A tyrosine on an exposed strand sits at the center of our site, with a loop to one side and a helix to the other. It belongs to the target, molybdenum cofactor cytidylyltransferase from Lentimicrobium, and facing it is a minibinder of 65 residues. Every structure and outcome here is predicted by computer, with nothing measured.

Here is the target: MGMGGHVSCVILAAGNSGRMGCHKALLQFDESRTFIQQLTGVYHLAGAGQIIVVCSPALALQLNESADFFGCPVELVINSNPEAGRFYSLKSGLERVTEGNCCFFQNVDNPFTCVELLDLLQKSFRGDGCLIPVCCGRPGHPVLLGREMIRKILEDREQHSRIDDFLKASGPEYVAVPFKGIPANINTPEEYLKFFGRDSQKENSCIHPPG

And here is the starting binder, our first lead: MDYEIDENLPEVVRELLQTIARHGLDENKKIQNKRGRIVEDGEIKKVRATFEKKGDKFVLTDLKV

The two are predicted to dock like this:
Amino acid sequence: MGMGGHVSCVILAAGNSGRMGCHKALLQFDESRTFIQQLTGVYHLAGAGQIIVVCSPALALQLNESADFFGCPVELVINSNPEAGRFYSLKSGLERVTEGNCCFFQNVDNPFTCVELLDLLQKSFRGDGCLIPVCCGRPGHPVLLGREMIRKILEDREQHSRIDDFLKASGPEYVAVPFKGIPANINTPEEYLKFFGRDSQKENSCIHPPG
Amino acid sequence: MDYEIDENLPEVVRELLQTIARHGLDENKKIQNKRGRIVEDGEIKKVRATFEKKGDKFVLTDLKV
């Protein structure tokens, strides 16, 4: 049942506060959880062998202010060069993945995953290459990476490689699944309001770690 | 690149094929065989599709579900 510890997860949270005005990882998902707490909790319930969060130095400081911020084991990887882009952040996280494991990768901008979706993706996956979920005619997250794809990503030395172009060149497999959250990408207060029915900025919606 | 896909397909199949056509095709190949999956009634089914470049668009020319 579940991942059995043979699948890792890398959550990308190293982006700056940009158009949102706060760390997206700390946006409120529901009454009790931030986006990052929601994501790490779901991967823990699904049985992920490692949960790796790639974060900016600023976010890492906030997360380290609370010893109990996560309700499960989470490894923080600090990306000191967030301007190097999302591919660099992914590489930083994948370097920590246990040799031989497959790995989900997920942007914190999309907090909408669940154990059922992760189970379907694992059952659909052949163990190599790259599996990308689709809903509403659009690809989205989480993306499942096989062992050989992880190796290729880590071996890539191009300074300006884009993950989308890299994956497209690799010949990914797509799986259409009935989860409307798949293509979500929350980057503005307006987008946040559409999904959650509240203003991300009105009540200083970012949640700081206790402590 | 534009594409042409039969509109009389089940919605989940059409969504998969549209995604492949928009994001998963190599513009330099004339004929491409693509694989994907759908989830229908809790069951995972394989999809195989052939796209051919005809003029300035890719056309779905073979489909097996």

Round one makes two mutations in the binder, Arg37 to Ile and Ile44 to Trp. Arg37, on the first strand, pairs its backbone with target Tyr174 and Ala176, hydrogen-bonds to the Ser124 backbone and forms a salt bridge with Glu173. Ile44, on the second strand, rests against target Lys123. The pair underperforms the start in silico. No reliable bound structure emerges, and we cannot divide the blame.

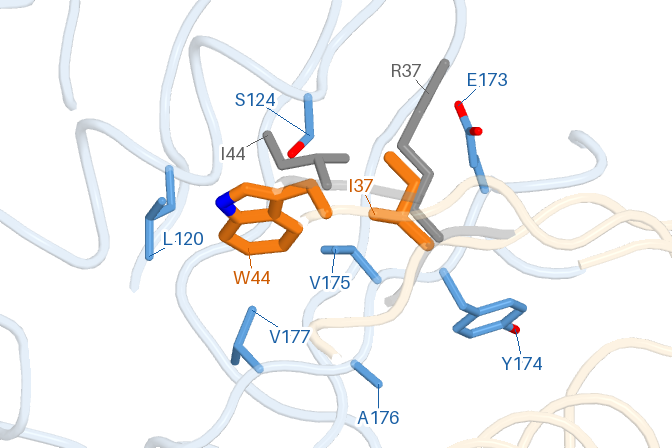
Arg37 to Ile and Ile44 to Trp near target Ser124, Glu173 and Val175, with old side chains gray, new ones orange and target residues blue. Dashes in these pictures mark polar contacts in a single prediction; only those that persist from model to model count as bonds in the text.

Round two changes only Arg37 to Lys. Along with the bonds just described, the arginine lies close to another positive charge, target Arg126. This variant outperforms the start and becomes the current lead. Lysine keeps those bonds without the close approach to Arg126, so it probably offers the same attraction with less repulsion.

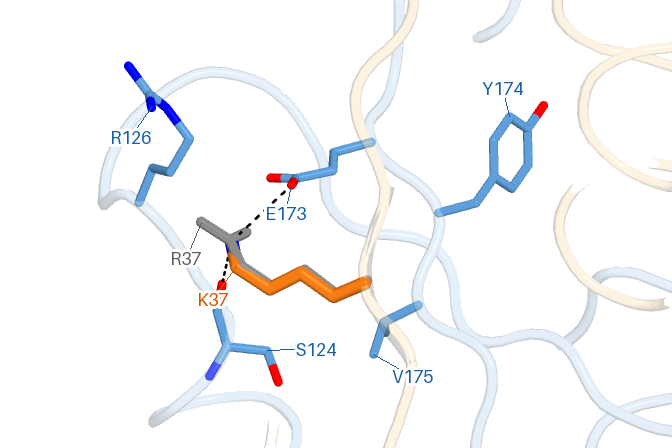
Arg37 to Lys, beside target Ser124, Arg126 and Glu173.

In round three we move to the binder's helix for Glu15 to Val. The glutamate lies against target Cys136 and Gly137 and hydrogen-bonds to the Cys136 backbone. Valine underperforms the current lead by a wide margin, and the binder can no longer be placed with confidence. A short, nonpolar side chain may be unable to hold this loop, and valine also suits helices less well.

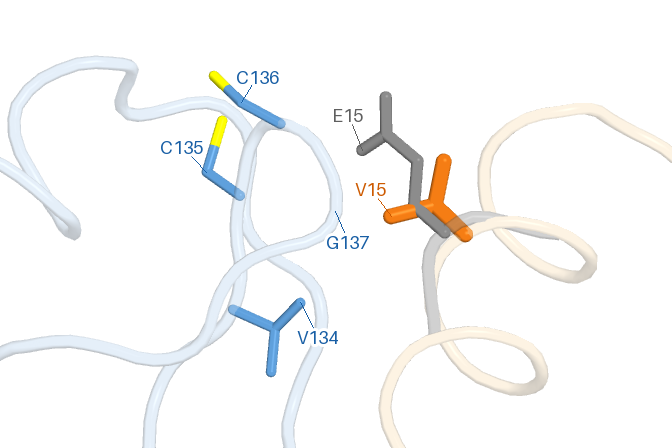
Glu15 to Val, by target Cys136 and Gly137.

Round four tries Lys37 to Tyr, replacing the side chain that bonds to target Glu173 and Ser124. In silico, it underperforms. The ring reaches target Leu131 and hydrogen-bonds to Glu173, but the salt bridge and the bond to Ser124 are gone. Extra packing seems a poor trade for them.

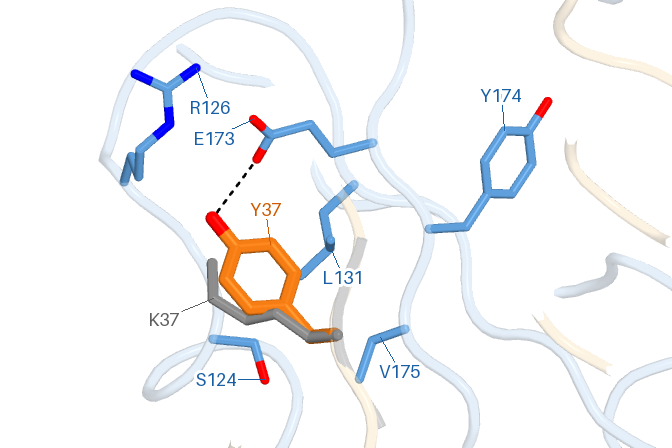
Lys37 to Tyr, among target Ser124, Leu131 and Glu173.

Round five takes the same residue, with the same partners, from Lys37 to Leu. This too underperforms, so lysine stays. Leucine preserves the backbone pairing and touches target Ser124, Glu173 and Val175, while binder Arg35 takes over the salt bridge. Apparently the site favors a charged hydrogen-bond donor at position 37 itself.

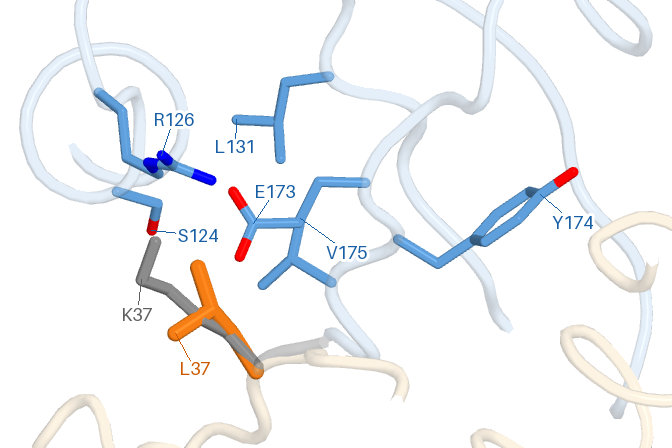
Lys37 to Leu, with target Ser124, Glu173 and Val175.

Further along the strand, round six makes Val39 to Ile. The valine contacts target Leu120 and Pro178 and shares a backbone hydrogen bond with Ala176. Isoleucine outperforms it in silico and is carried forward. Only the Leu120 contact survives, but others appear elsewhere, including a backbone hydrogen bond from binder Leu25 to target Lys168. The larger side chain may settle the whole binder a little differently.

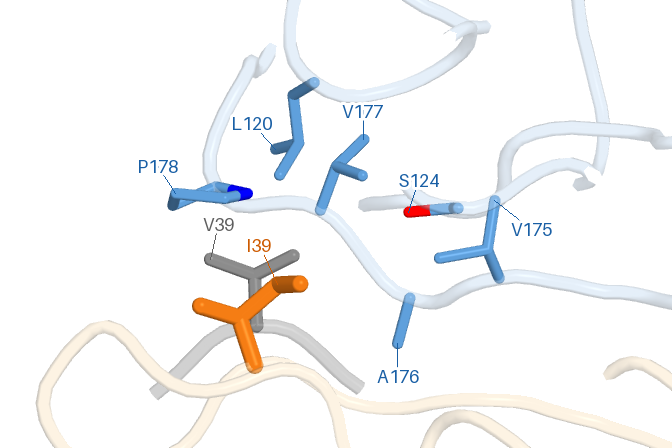
Val39 to Ile, near target Leu120, Ala176 and Pro178.

Round seven is Leu25 to Phe, at the binder loop residue that now bonds to target Lys168. The result is a large underperformance. Phenylalanine finds no lasting contact with the target, and binder Arg35 leaves target Glu173. Since the lost hydrogen bond uses the backbone, the ring probably acts indirectly, by changing how the loop sits.

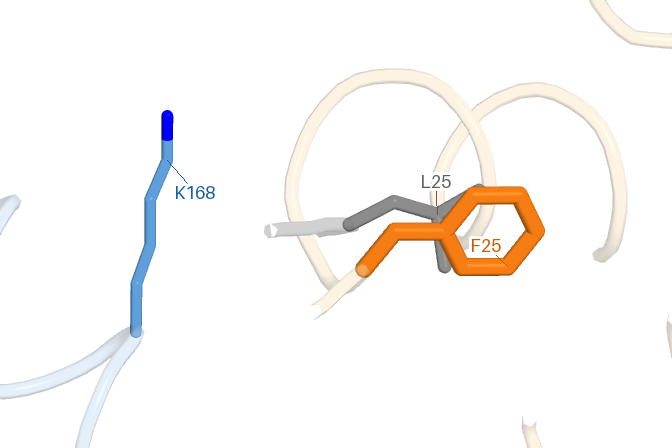
Leu25 to Phe, opposite target Lys168.

For round eight, consider Arg35 to Gln. This first-strand arginine leans on target Glu173 but also sits near the like charge of Arg126. The mutation underperforms the current lead. Glutamine only grazes those two residues, and the bond from binder Leu25 to target Lys168 disappears. Any relief from repulsion seems to be outweighed by the lost contacts.

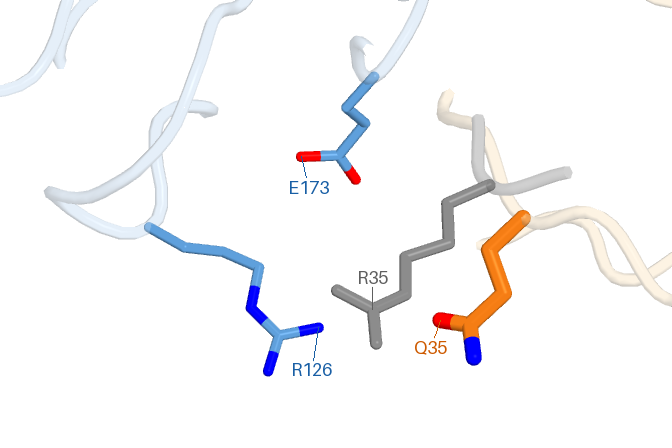
Arg35 to Gln, with target Arg126 and Glu173.

Next door, round nine changes Lys34 to Phe, where the lysine has no consistent partner on the target. The variant outperforms in silico and becomes the current lead. The new ring meets target Tyr174, plausibly helping to cover its aromatic surface.

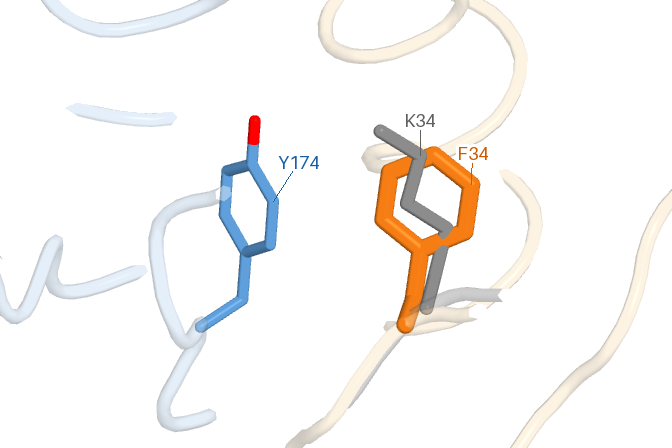
Lys34 to Phe, beside target Tyr174.

Round ten reverses an earlier mutation with Ile39 to Val, at the residue touching target Leu120. It underperforms, and we keep isoleucine. Valine holds on to Leu120 and regains the backbone bond to Ala176, but binder Phe34 loses target Tyr174. In two backgrounds, then, the extra carbon is preferred over that bond, perhaps for how it positions the strand.

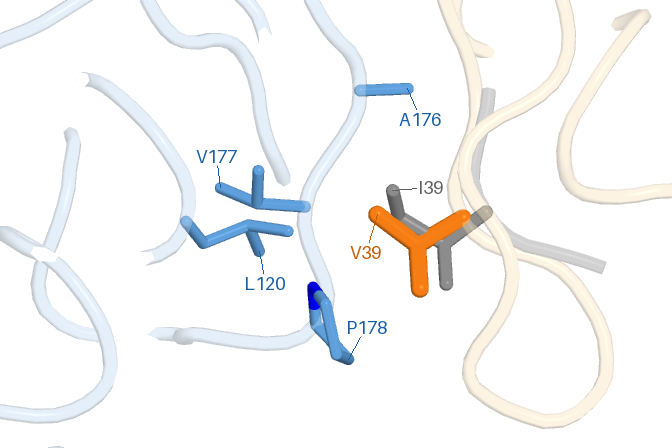
Ile39 to Val, near target Leu120 and Ala176.

Round eleven combines Arg35 to Tyr with Lys37 to Thr. In the current lead, the arginine lies against target Arg126 and Glu173, and the lysine bonds to Glu173 and Ser124. Together the mutations underperform in silico. Tyr35 rests on Arg126, Thr37 touches Ser124 and Val175, and backbone pairing persists. Losing lysine's polar bonds would fit the earlier rounds, although neither mutation is tested alone.

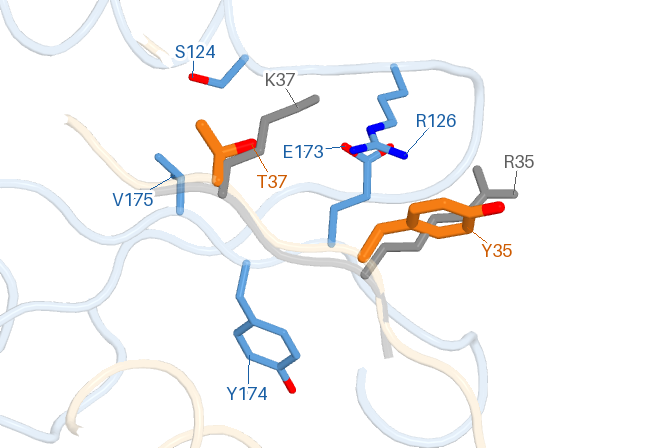
Arg35 to Tyr and Lys37 to Thr, facing target Ser124, Arg126 and Glu173.

Back on the helix, round twelve pairs Thr19 to Gly with His23 to Tyr. The threonine contacts target Val134 and the loop from Gly137 to Pro139, while the histidine touches only Pro139. This design outperforms the current lead and replaces it. Gly19 makes a backbone-to-backbone hydrogen bond with Gly137. Tyr23 spreads across target Ile132, Pro139, Lys168 and Tyr174 and hydrogen-bonds to Asp164. Binder Gln18 and Arg22 gain contacts with Gly137, though Phe34 parts from Tyr174. Glycine may let the helix approach while the ring fills a pocket, but the credit belongs to the pair.

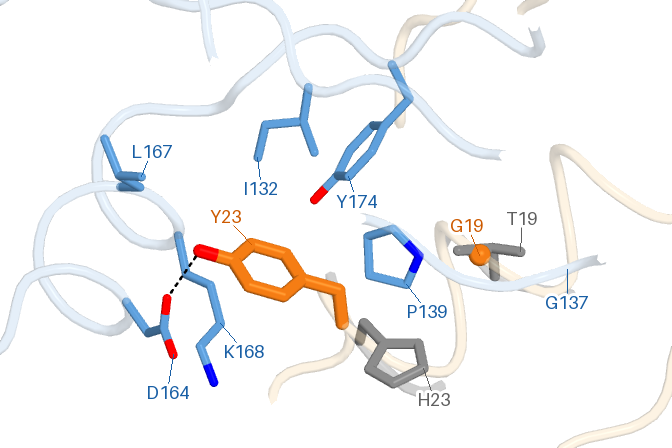
Thr19 to Gly and His23 to Tyr, among target Ile132, Gly137, Pro139, Asp164 and Tyr174.

Round thirteen brings Val12 to Ser and Ile44 to Phe. The valine, on the helix, just brushes target Ala176, and the isoleucine sits against Lys123 and Ser124. In silico it is roughly a tie, so neither is kept. Serine stays at the margin, while phenylalanine adds target Leu120 and Val175, and binder Lys37 loses its packing against Ser124. These changes may cancel, or may each matter little.

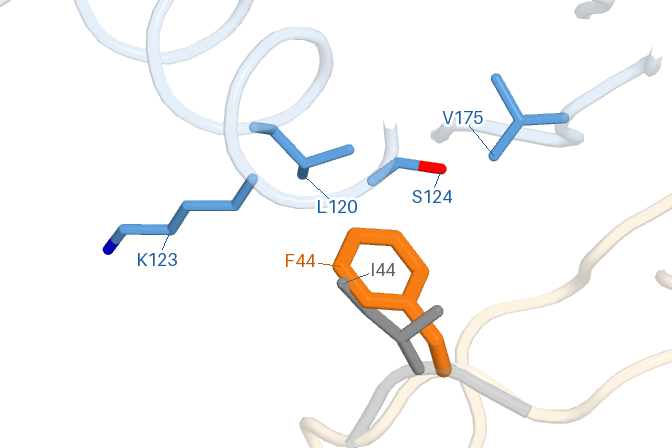
Ile44 to Phe, against target Leu120, Lys123, Ser124 and Val175.

In round fourteen, Tyr23 to Phe removes the hydroxyl that bonds to target Asp164. The variant runs about level with the current lead, which keeps its tyrosine. Phenylalanine occupies the same pocket and also touches target Leu167, suggesting that the ring matters more than the hydrogen bond.

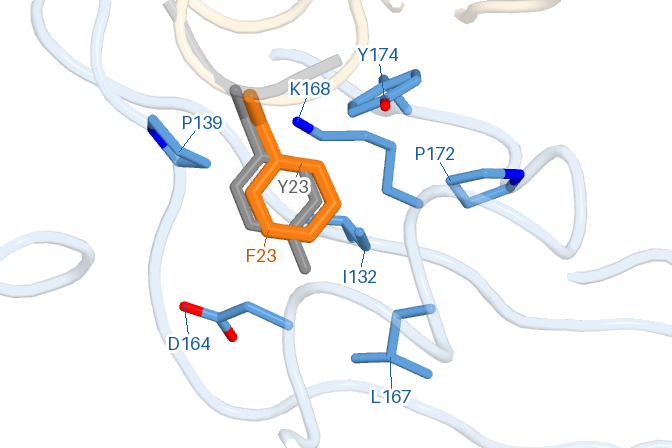
Tyr23 to Phe, surrounded by target Ile132, Pro139, Asp164, Leu167 and Tyr174.

Round fifteen makes Arg22 to Asn, at a helix residue that lies on target Gly137 and hydrogen-bonds to its backbone. Performance is essentially unchanged, and arginine stays. Asparagine also bonds to Gly137, so length and positive charge appear dispensable here.

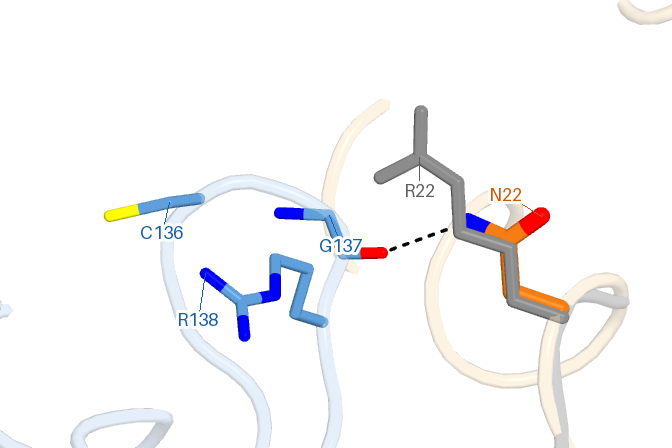
Arg22 to Asn, alongside target Cys136, Gly137 and Arg138.

The best design overall is therefore the lead from round twelve, which far outperforms the start in silico and has a confidently predicted interface. It carries Thr19 to Gly, His23 to Tyr, Lys34 to Phe, Arg37 to Lys and Val39 to Ile.

Its sequence is: MDYEIDENLPEVVRELLQGIARYGLDENKKIQNFRGKIIEDGEIKKVRATFEKKGDKFVLTDLKV

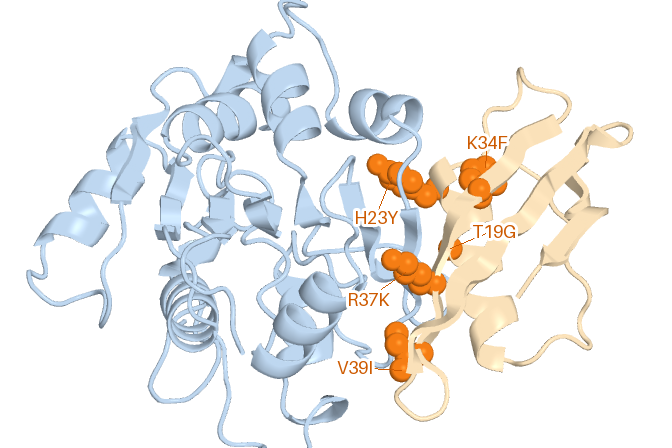
The whole final complex, with the target pale blue, the binder pale orange and side chains that differ from the start as orange spheres.

So what does this target want? The predictions favor a binder strand that pairs with the backbone of target Tyr174 and Ala176, with lysine at binder position 37 to reach Glu173 and Ser124 while staying clear of Arg126. Along that strand they prefer isoleucine to valine at 39, arginine to glutamine at 35, and phenylalanine to lysine at 34, although the final contacts do not explain that last preference.

On the binder's helix, they favor glycine at 19 together with an aromatic ring at 23, either tyrosine or phenylalanine, in the pocket beside target Tyr174. Position 22 accepts either hydrogen-bond donor tried. The mutations to avoid are uncharged replacements for binder Lys37 and, above all, valine in place of Glu15 or phenylalanine in place of Leu25, which are expected to cost the most binding.